Changes to a minibinder for peptidoglycan-associated lipoprotein

The target is peptidoglycan-associated lipoprotein from Gammaproteobacteria.

Target sequence: MNFNRYVKLVLCLLATTVIASCSSNIGEVNSENSGAERSQNEANARRTEDAEAERQARTAVAEERKRRSALATRVFYFDFDISEFNPADRDILNYHAQDLASNSNKRIRVEGHADERGTREYNLALGERRANNVVNYLIVNGAARSQIESVSYGEERPADRSDSEASYQRNRRVELIFD

Starting binder sequence: MREARRFKRRAERAKKMPLDERGLREARRVLADLFRYIKANIGRMSDEEAEFIFYEVIIPLVERREETERAIAARQ

Here is the predicted structure of the unmutated complex.
């Protein structure tokens, strides 16, 4: 599904709710109501319709903000010696997976990293497991395998070369690279 | 696309309104009129027009309405 299609689906959803919200008050068919009461009922129906559409527009805008923020997040951090990504990152990764699913020509590289503690061989394998866990999550959630290249750099490409805990934390990461 | 640009101009005028109940009502009115336009035209609307409406009209109007609501609440 391409980007244009997403926006049209959002607009279609906005358009369809207008009809449904009015139907329950139209049950005055064959009513002895005056023209003034009918006019008031029509005004109330329009007000309800407008409020519903406004609420859906607010929801659509909030969802678009979340999508853009999630797609701007391209680095995911890991705890020491842990290869599983933080469960709090699931929502962000879901947006990445959906973006890949809706853009079949998009390609990404997933790069796994570790801090320098341990052997180079151990850290190469740890980075590979980190990258693979992210890749598998993306595929389960709709990305195609052909869209994703996976690589581990182990400890060889640090984001920060200091030997503080803050530096180690920044190095324990997976990066999503878009070309 | 001519109508979408007219809605953008209405949205820009609404954004010049004070951050009060009048400005809030005007933003709501423009949105309501826009939704009726979308309903009537979505079946033949181009992708370009749909994208323009969403990003250039709907998002700025919703954001202005939220800003106005916050300003009204802050005076409370």

Every structure and binding outcome here is a computed prediction, with no measurement behind it.

1. Where does A50D belong: stronger binder than the starting sequence, weaker binder, or no change? Result: weaker, by prediction. On the binder's third helix, A50 rests against target K8. Aspartate forms a salt bridge with that lysine and touches target L11. The cost of placing a charge beside a leucine may offset the bridge, though the contacts do not settle this. The starting design remains the parent sequence.

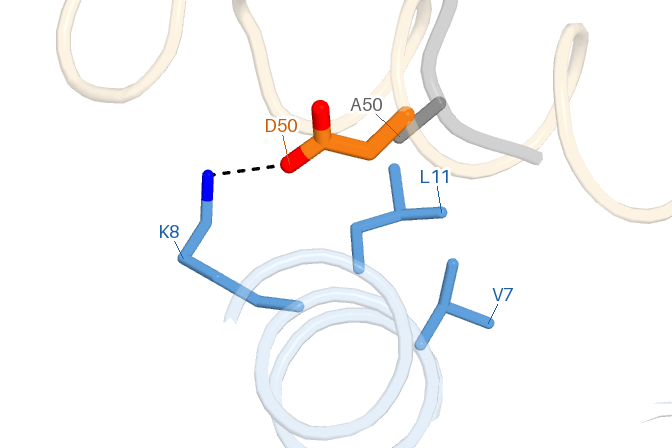
A50D with target V7, K8 and L11, showing the old side chain in gray, the new one in orange and target residues in blue. Only one of the repeated predictions is pictured each time, with dashes for its possible hydrogen bonds; the text follows the consensus of the predictions, so the two can differ.

2. Does A14V/K15E/A50D retain less predicted affinity than the parent sequence? Result: yes, far less. Binder A14 and K15, on the first helix, have no steady contact with the target, while binder A50 meets target K8. The variant cannot be placed reliably on the target, so there are no new contacts to explain the loss. It is dropped.

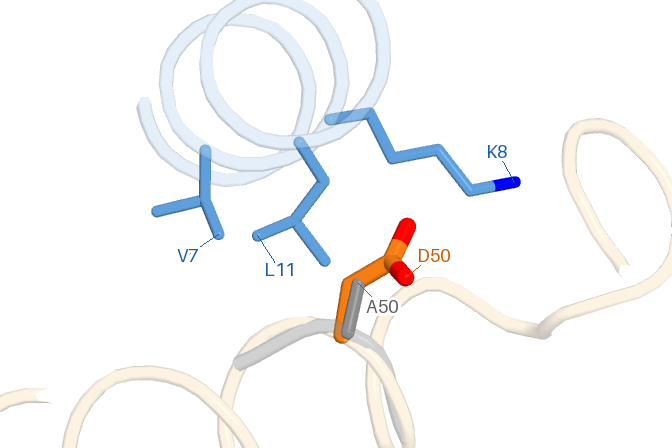
A50D with target V7, K8 and L11, the variant overlaid on the parent sequence's pose.

3. Suppose we are considering ordering E66D: is it expected to bind better or worse than the parent sequence? Result: worse; predicted binding drops. Binder E66, on the third helix, forms a salt bridge with target R65. Aspartate, one carbon shorter, pairs with target R58 instead. Since the charge is unchanged, reach and choice of partner probably matter. Glutamate stays.

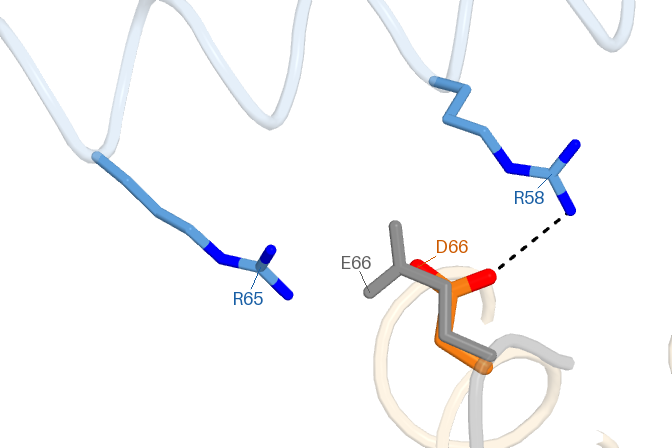
E66D with target R58 and R65.

4. Should we expect K39R to leave binding intact, or change it? Result: leave it about intact, as modelled. On the second helix, binder K39 lies against target V18 and I19. Arginine instead meets target A15 and forms a salt bridge with target D50. Elsewhere, binder F35, F54 and V62 gain packing while binder R28 loses some. The exchanges seem to cancel, and the parent sequence stands.

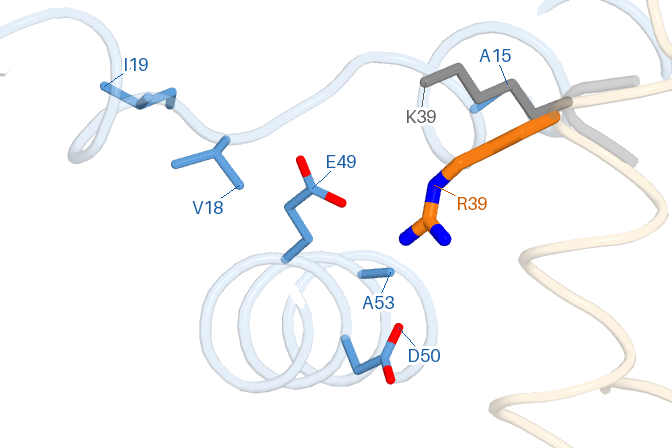
K39R with target A15, V18, I19, E49, D50 and A53.

5. Is this binder improved by I42W/Y55M/I58M? Result: it appears not; computed binding worsens. On the second helix, W42 keeps isoleucine's contacts with target L11, C12 and A15 and adds target K8. On the third, M55 touches target F3 and E64 but gives up tyrosine's hydrogen bond to E64 and its packing against target V7 and R68. Binder M58 settles against target A57, which isoleucine only grazes. Binder R28 and R36 also lose their salt bridges. The lost polar contacts may outweigh the added packing, but no single change can be blamed, and none is kept.

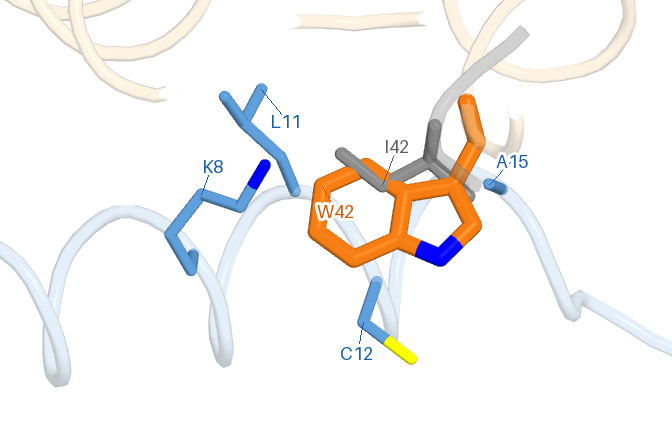
I42W with target K8, L11, C12 and A15.

6. Which bin does F35I fall into: stronger, weaker, or unchanged? Result: a stronger predicted binder. On the second helix, binder F35 lies against target A53 and A57. Isoleucine keeps only the A53 contact, while binder V62 gains packing against target R58. A compact, branched side chain may let the helices sit together more comfortably over these small alanines. F35I enters the parent sequence.

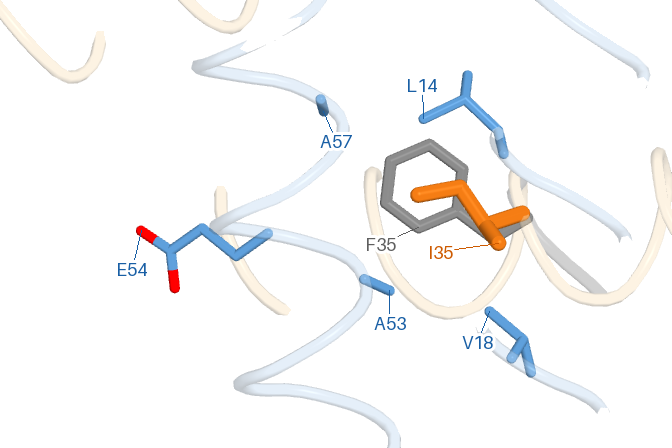
F35I with target L14, V18, A53, E54 and A57.

7. Does D47E/A50L/V62L hold less modelled affinity than the parent sequence? Result: yes, much less. Along the binder's third helix, D47 touches target F3 and pairs with target K8, A50 skims target V7, K8 and L11, and V62 nestles against target A57, R58 and V61. Each replacement is larger, so crowding is plausible, but the variant has no dependable bound arrangement in which to check. The parent sequence stays.

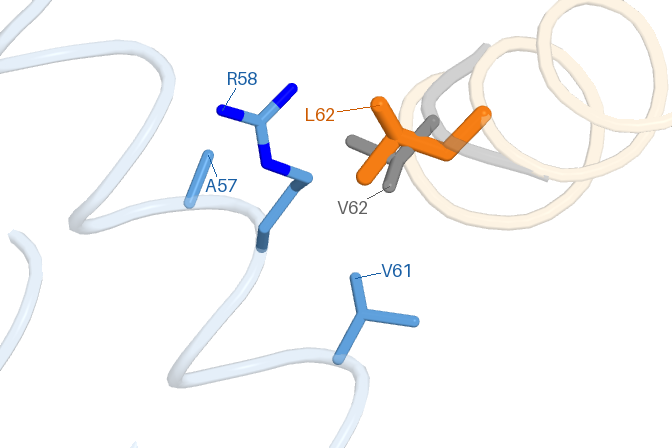
V62L with target A57, R58 and V61.

8. If we ordered I38Y/F54Y/R65E, would we expect better or worse binding than from the parent sequence? Result: far worse, by prediction. Binder I38, on the second helix, touches target L11. On the third, binder F54 sits among target V7, V10, L11, A60 and E64, and binder R65 pairs with target E54. The changes could push hydroxyls into a largely nonpolar patch and set one acid against another. No trustworthy complex emerges to separate these possibilities, and the variant is discarded.

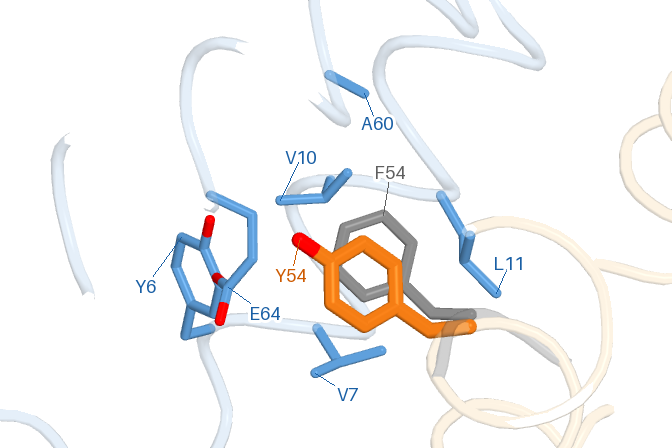
F54Y with target Y6, V7, V10, L11, A60 and E64, the variant overlaid on the parent sequence's pose.

9. Will R65K leave predicted binding as it is, or shift it? Result: leave it about as it is. Like arginine, lysine at this third-helix position rests against target E54, forms a salt bridge with it, and lies near the like charge of target R58. Small contact shifts occur elsewhere, but the preserved chemistry probably accounts for the tie. Arginine is retained.

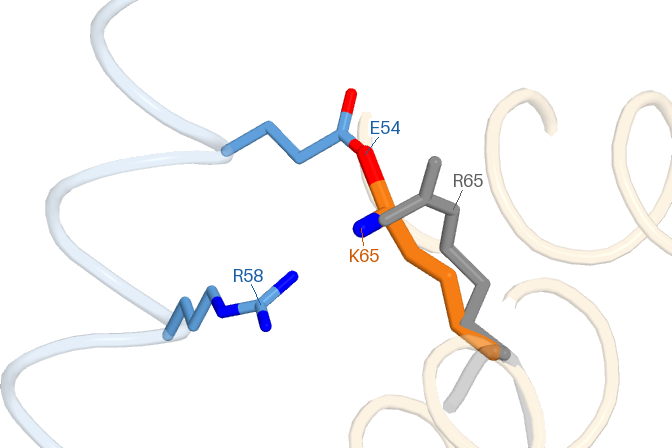
R65K with target E54 and R58.

10. Does I58V improve the binder? Result: apparently not; modelled binding weakens. Binder I58, on the third helix, lightly brushes target L11, L14, A57 and V61, whereas valine brushes only V61. Binder K39 and D47 gain packing elsewhere, yet the design still suffers. Even a lightly touching side chain may fill useful space, and isoleucine stays.

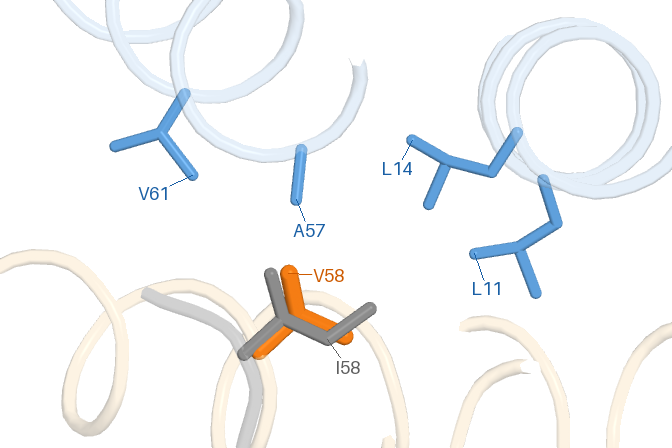
I58V with target L11, L14, A57 and V61.

11. How would you sort K15E: stronger binder, weaker binder, or no change? Result: stronger, as computed. Neither lysine nor glutamate at this first-helix position has a lasting contact with the target, so the interface does not explain the gain. An effect on the binder's own fold or overall charge is possible. K15E joins F35I in the parent sequence.

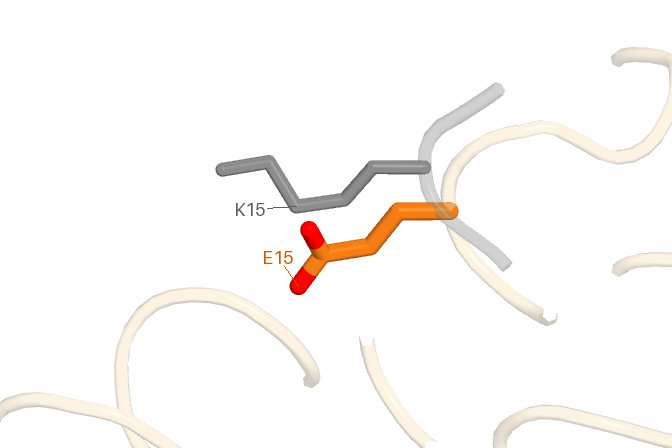
K15E, with no target residue near enough to draw.

12. Does A50L/F54V/E63R keep less predicted affinity than the parent sequence? Result: yes, far less. On the binder's third helix, A50 lies just within reach of target V7, K8 and L11, F54 spans target V7, V10, L11, A60 and E64, and E63 forms a salt bridge with target R65. Crowding by leucine, a gap left by valine and repulsion between arginines could each contribute, but the variant finds no convincing position on the target. Nothing is carried forward.

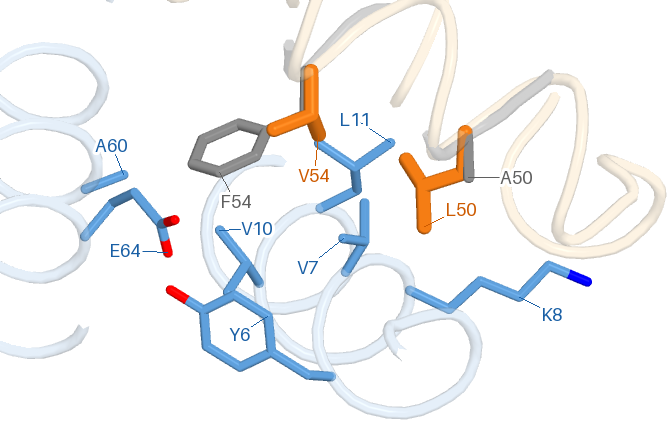
F54V and A50L with target Y6, V7, K8, V10, L11, A60 and E64, the variant overlaid on the parent sequence's pose.

13. Before ordering R28H, should we expect it to bind better or worse than the parent sequence? Result: neither; the prediction is about the same. Binder R28, on the second helix, lies along target D50, A51 and E54, with a salt bridge to E54. Histidine keeps the D50 contact and hydrogen-bonds to E54, while binder Y55 gains packing against target R68. A hydrogen bond may be enough here. The parent sequence is unchanged.

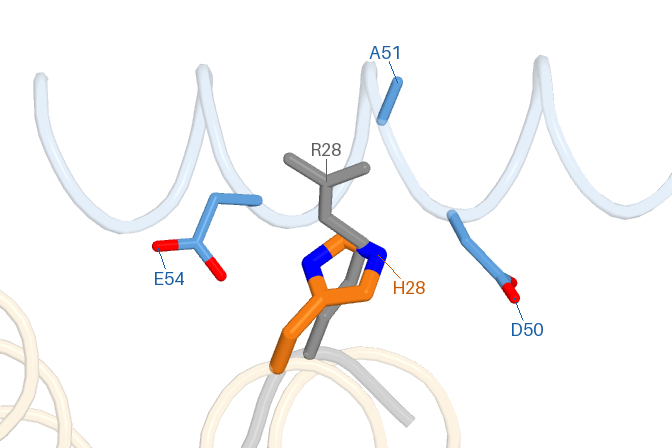
R28H with target D50, A51 and E54.

14. Should V62Y leave binding intact, or alter it? Result: alter it, and the prediction is much worse. Binder V62, on the third helix, fits against target A57, R58 and V61. Tyrosine keeps these and adds packing and a hydrogen bond with target E54. On the second helix, however, binder R28 loses its salt bridge to that same E54, and binder A32 and I35 lose contact with target D50 and A53, respectively. The large ring may wedge that helix away from the target. Valine stays.

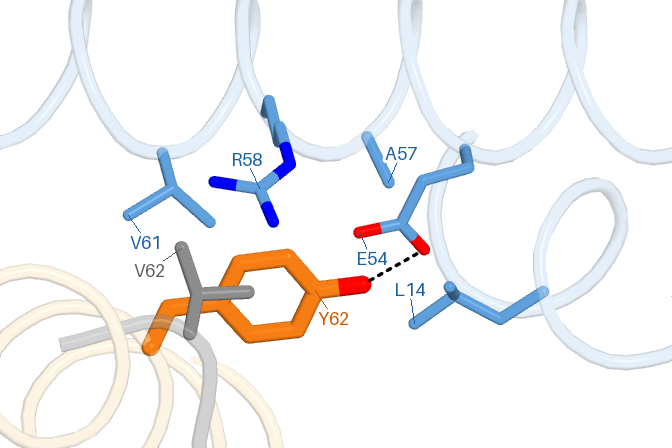
V62Y with target L14, E54, A57, R58 and V61.

15. Is the binder any better with I35M? Result: it seems not; predicted binding falls. On the second helix, binder I35 touches target A53, and methionine reaches target L14 as well. Methionine and phenylalanine both reach farther than isoleucine, yet both fare worse, suggesting that compact shape matters more here than extra contact. Isoleucine is kept.

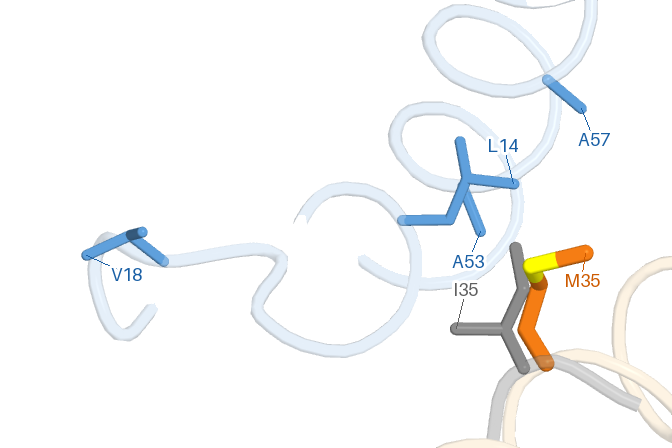
I35M with target L14, V18, A53 and A57.

16. Does R36W go under stronger, weaker, or no change? Result: weaker, as modelled. Binder R36, on the second helix, forms a salt bridge with target D50 despite the nearby positive charge of target R46. Tryptophan removes both attraction and repulsion and merely grazes target E49. The bridge is probably worth more than the repulsion costs, and arginine stays.

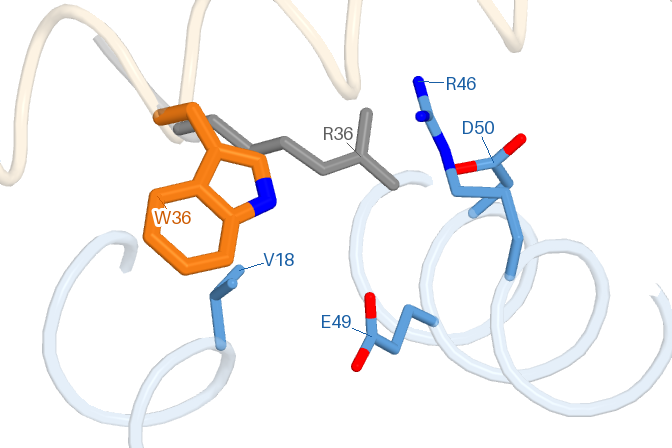
R36W with target V18, R46, E49 and D50.

17. Does P18G/A50D/R65I retain less predicted affinity than the parent sequence? Result: no, it holds more. Binder position 18, in a loop, has no steady target contact before or after. Binder D50 replaces alanine's glancing contacts with packing against target K8 and L11 and a salt bridge to K8, which binder D47 gives up. Binder I65 only skims target E54 and R58, shedding arginine's bridge to the former and its like-charge encounter with the latter. Elsewhere, binder F54 loses target A60, binder Y55 loses its hydrogen bond to target E64, and binder R28 comes near target R58. Since A50D alone is unfavorable in the starting sequence, either its effect depends on context or its companions outweigh it. All three changes are kept, with credit to none individually.

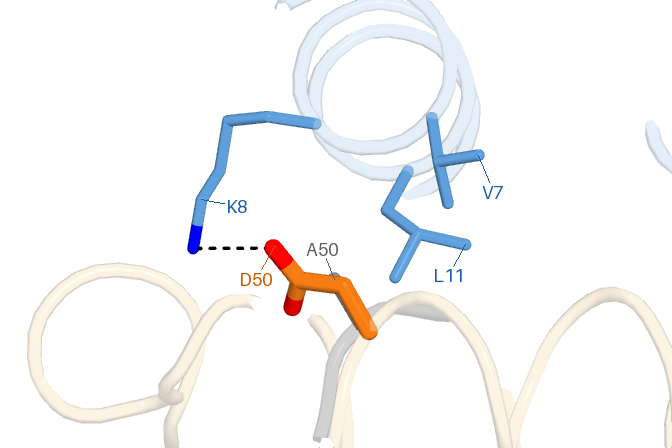
A50D with target V7, K8 and L11.

The best design overall carries K15E/P18G/F35I/A50D/R65I. It is predicted to bind far better than the start, with a confidently modelled interface.

Final binder sequence: MREARRFKRRAERAEKMGLDERGLREARRVLADLIRYIKANIGRMSDEEDEFIFYEVIIPLVERIEETERAIAARQ

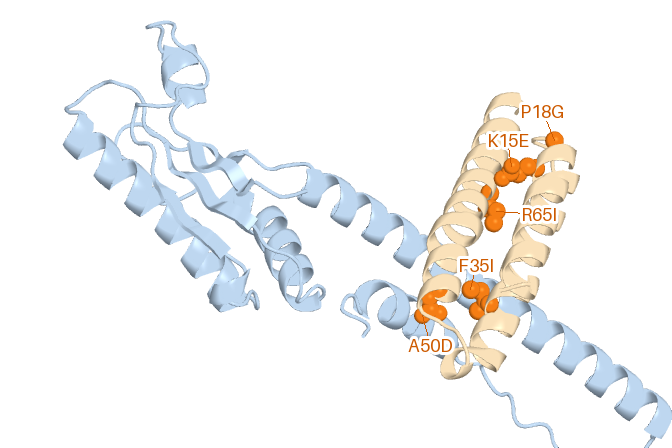
The final complex, with the target in pale blue, the binder in pale orange and the side chains that differ from the start as orange spheres.

What, then, does this target want? The predictions favor a nonpolar face on the binder's second and third helices. Binder I38, I42, F54 and Y55 cover the target's helical patch of V7, V10, L11, C12 and A15, with the aromatic rings also reaching target E64, although none of these binder positions is tested alone. Facing target A53, A57 and V61, the predictions favor branched side chains of closely matched size: isoleucine at binder positions 35 and 58, and valine at 62.

Around that face, they favor binder R36 pairing with target D50, and binder E66 reaching target R65. Binder position 28 accepts arginine or histidine opposite target E54, and position 39 accepts lysine or arginine. Target K8 has an acidic partner at binder position 47 or 50, while binder position 65 can do without its salt bridge in the final combination. Away from the interface, glutamate is favored at binder position 15.

The predictions discourage longer side chains at binder position 35, a smaller one at 58, a shorter acid at 66, and bulky rings at 36 or 62. Combinations that replace binder F54 or introduce A50L fare very poorly, though the individual causes remain unresolved. Above all, they discourage gaining a local contact at the expense of the fit across both helices.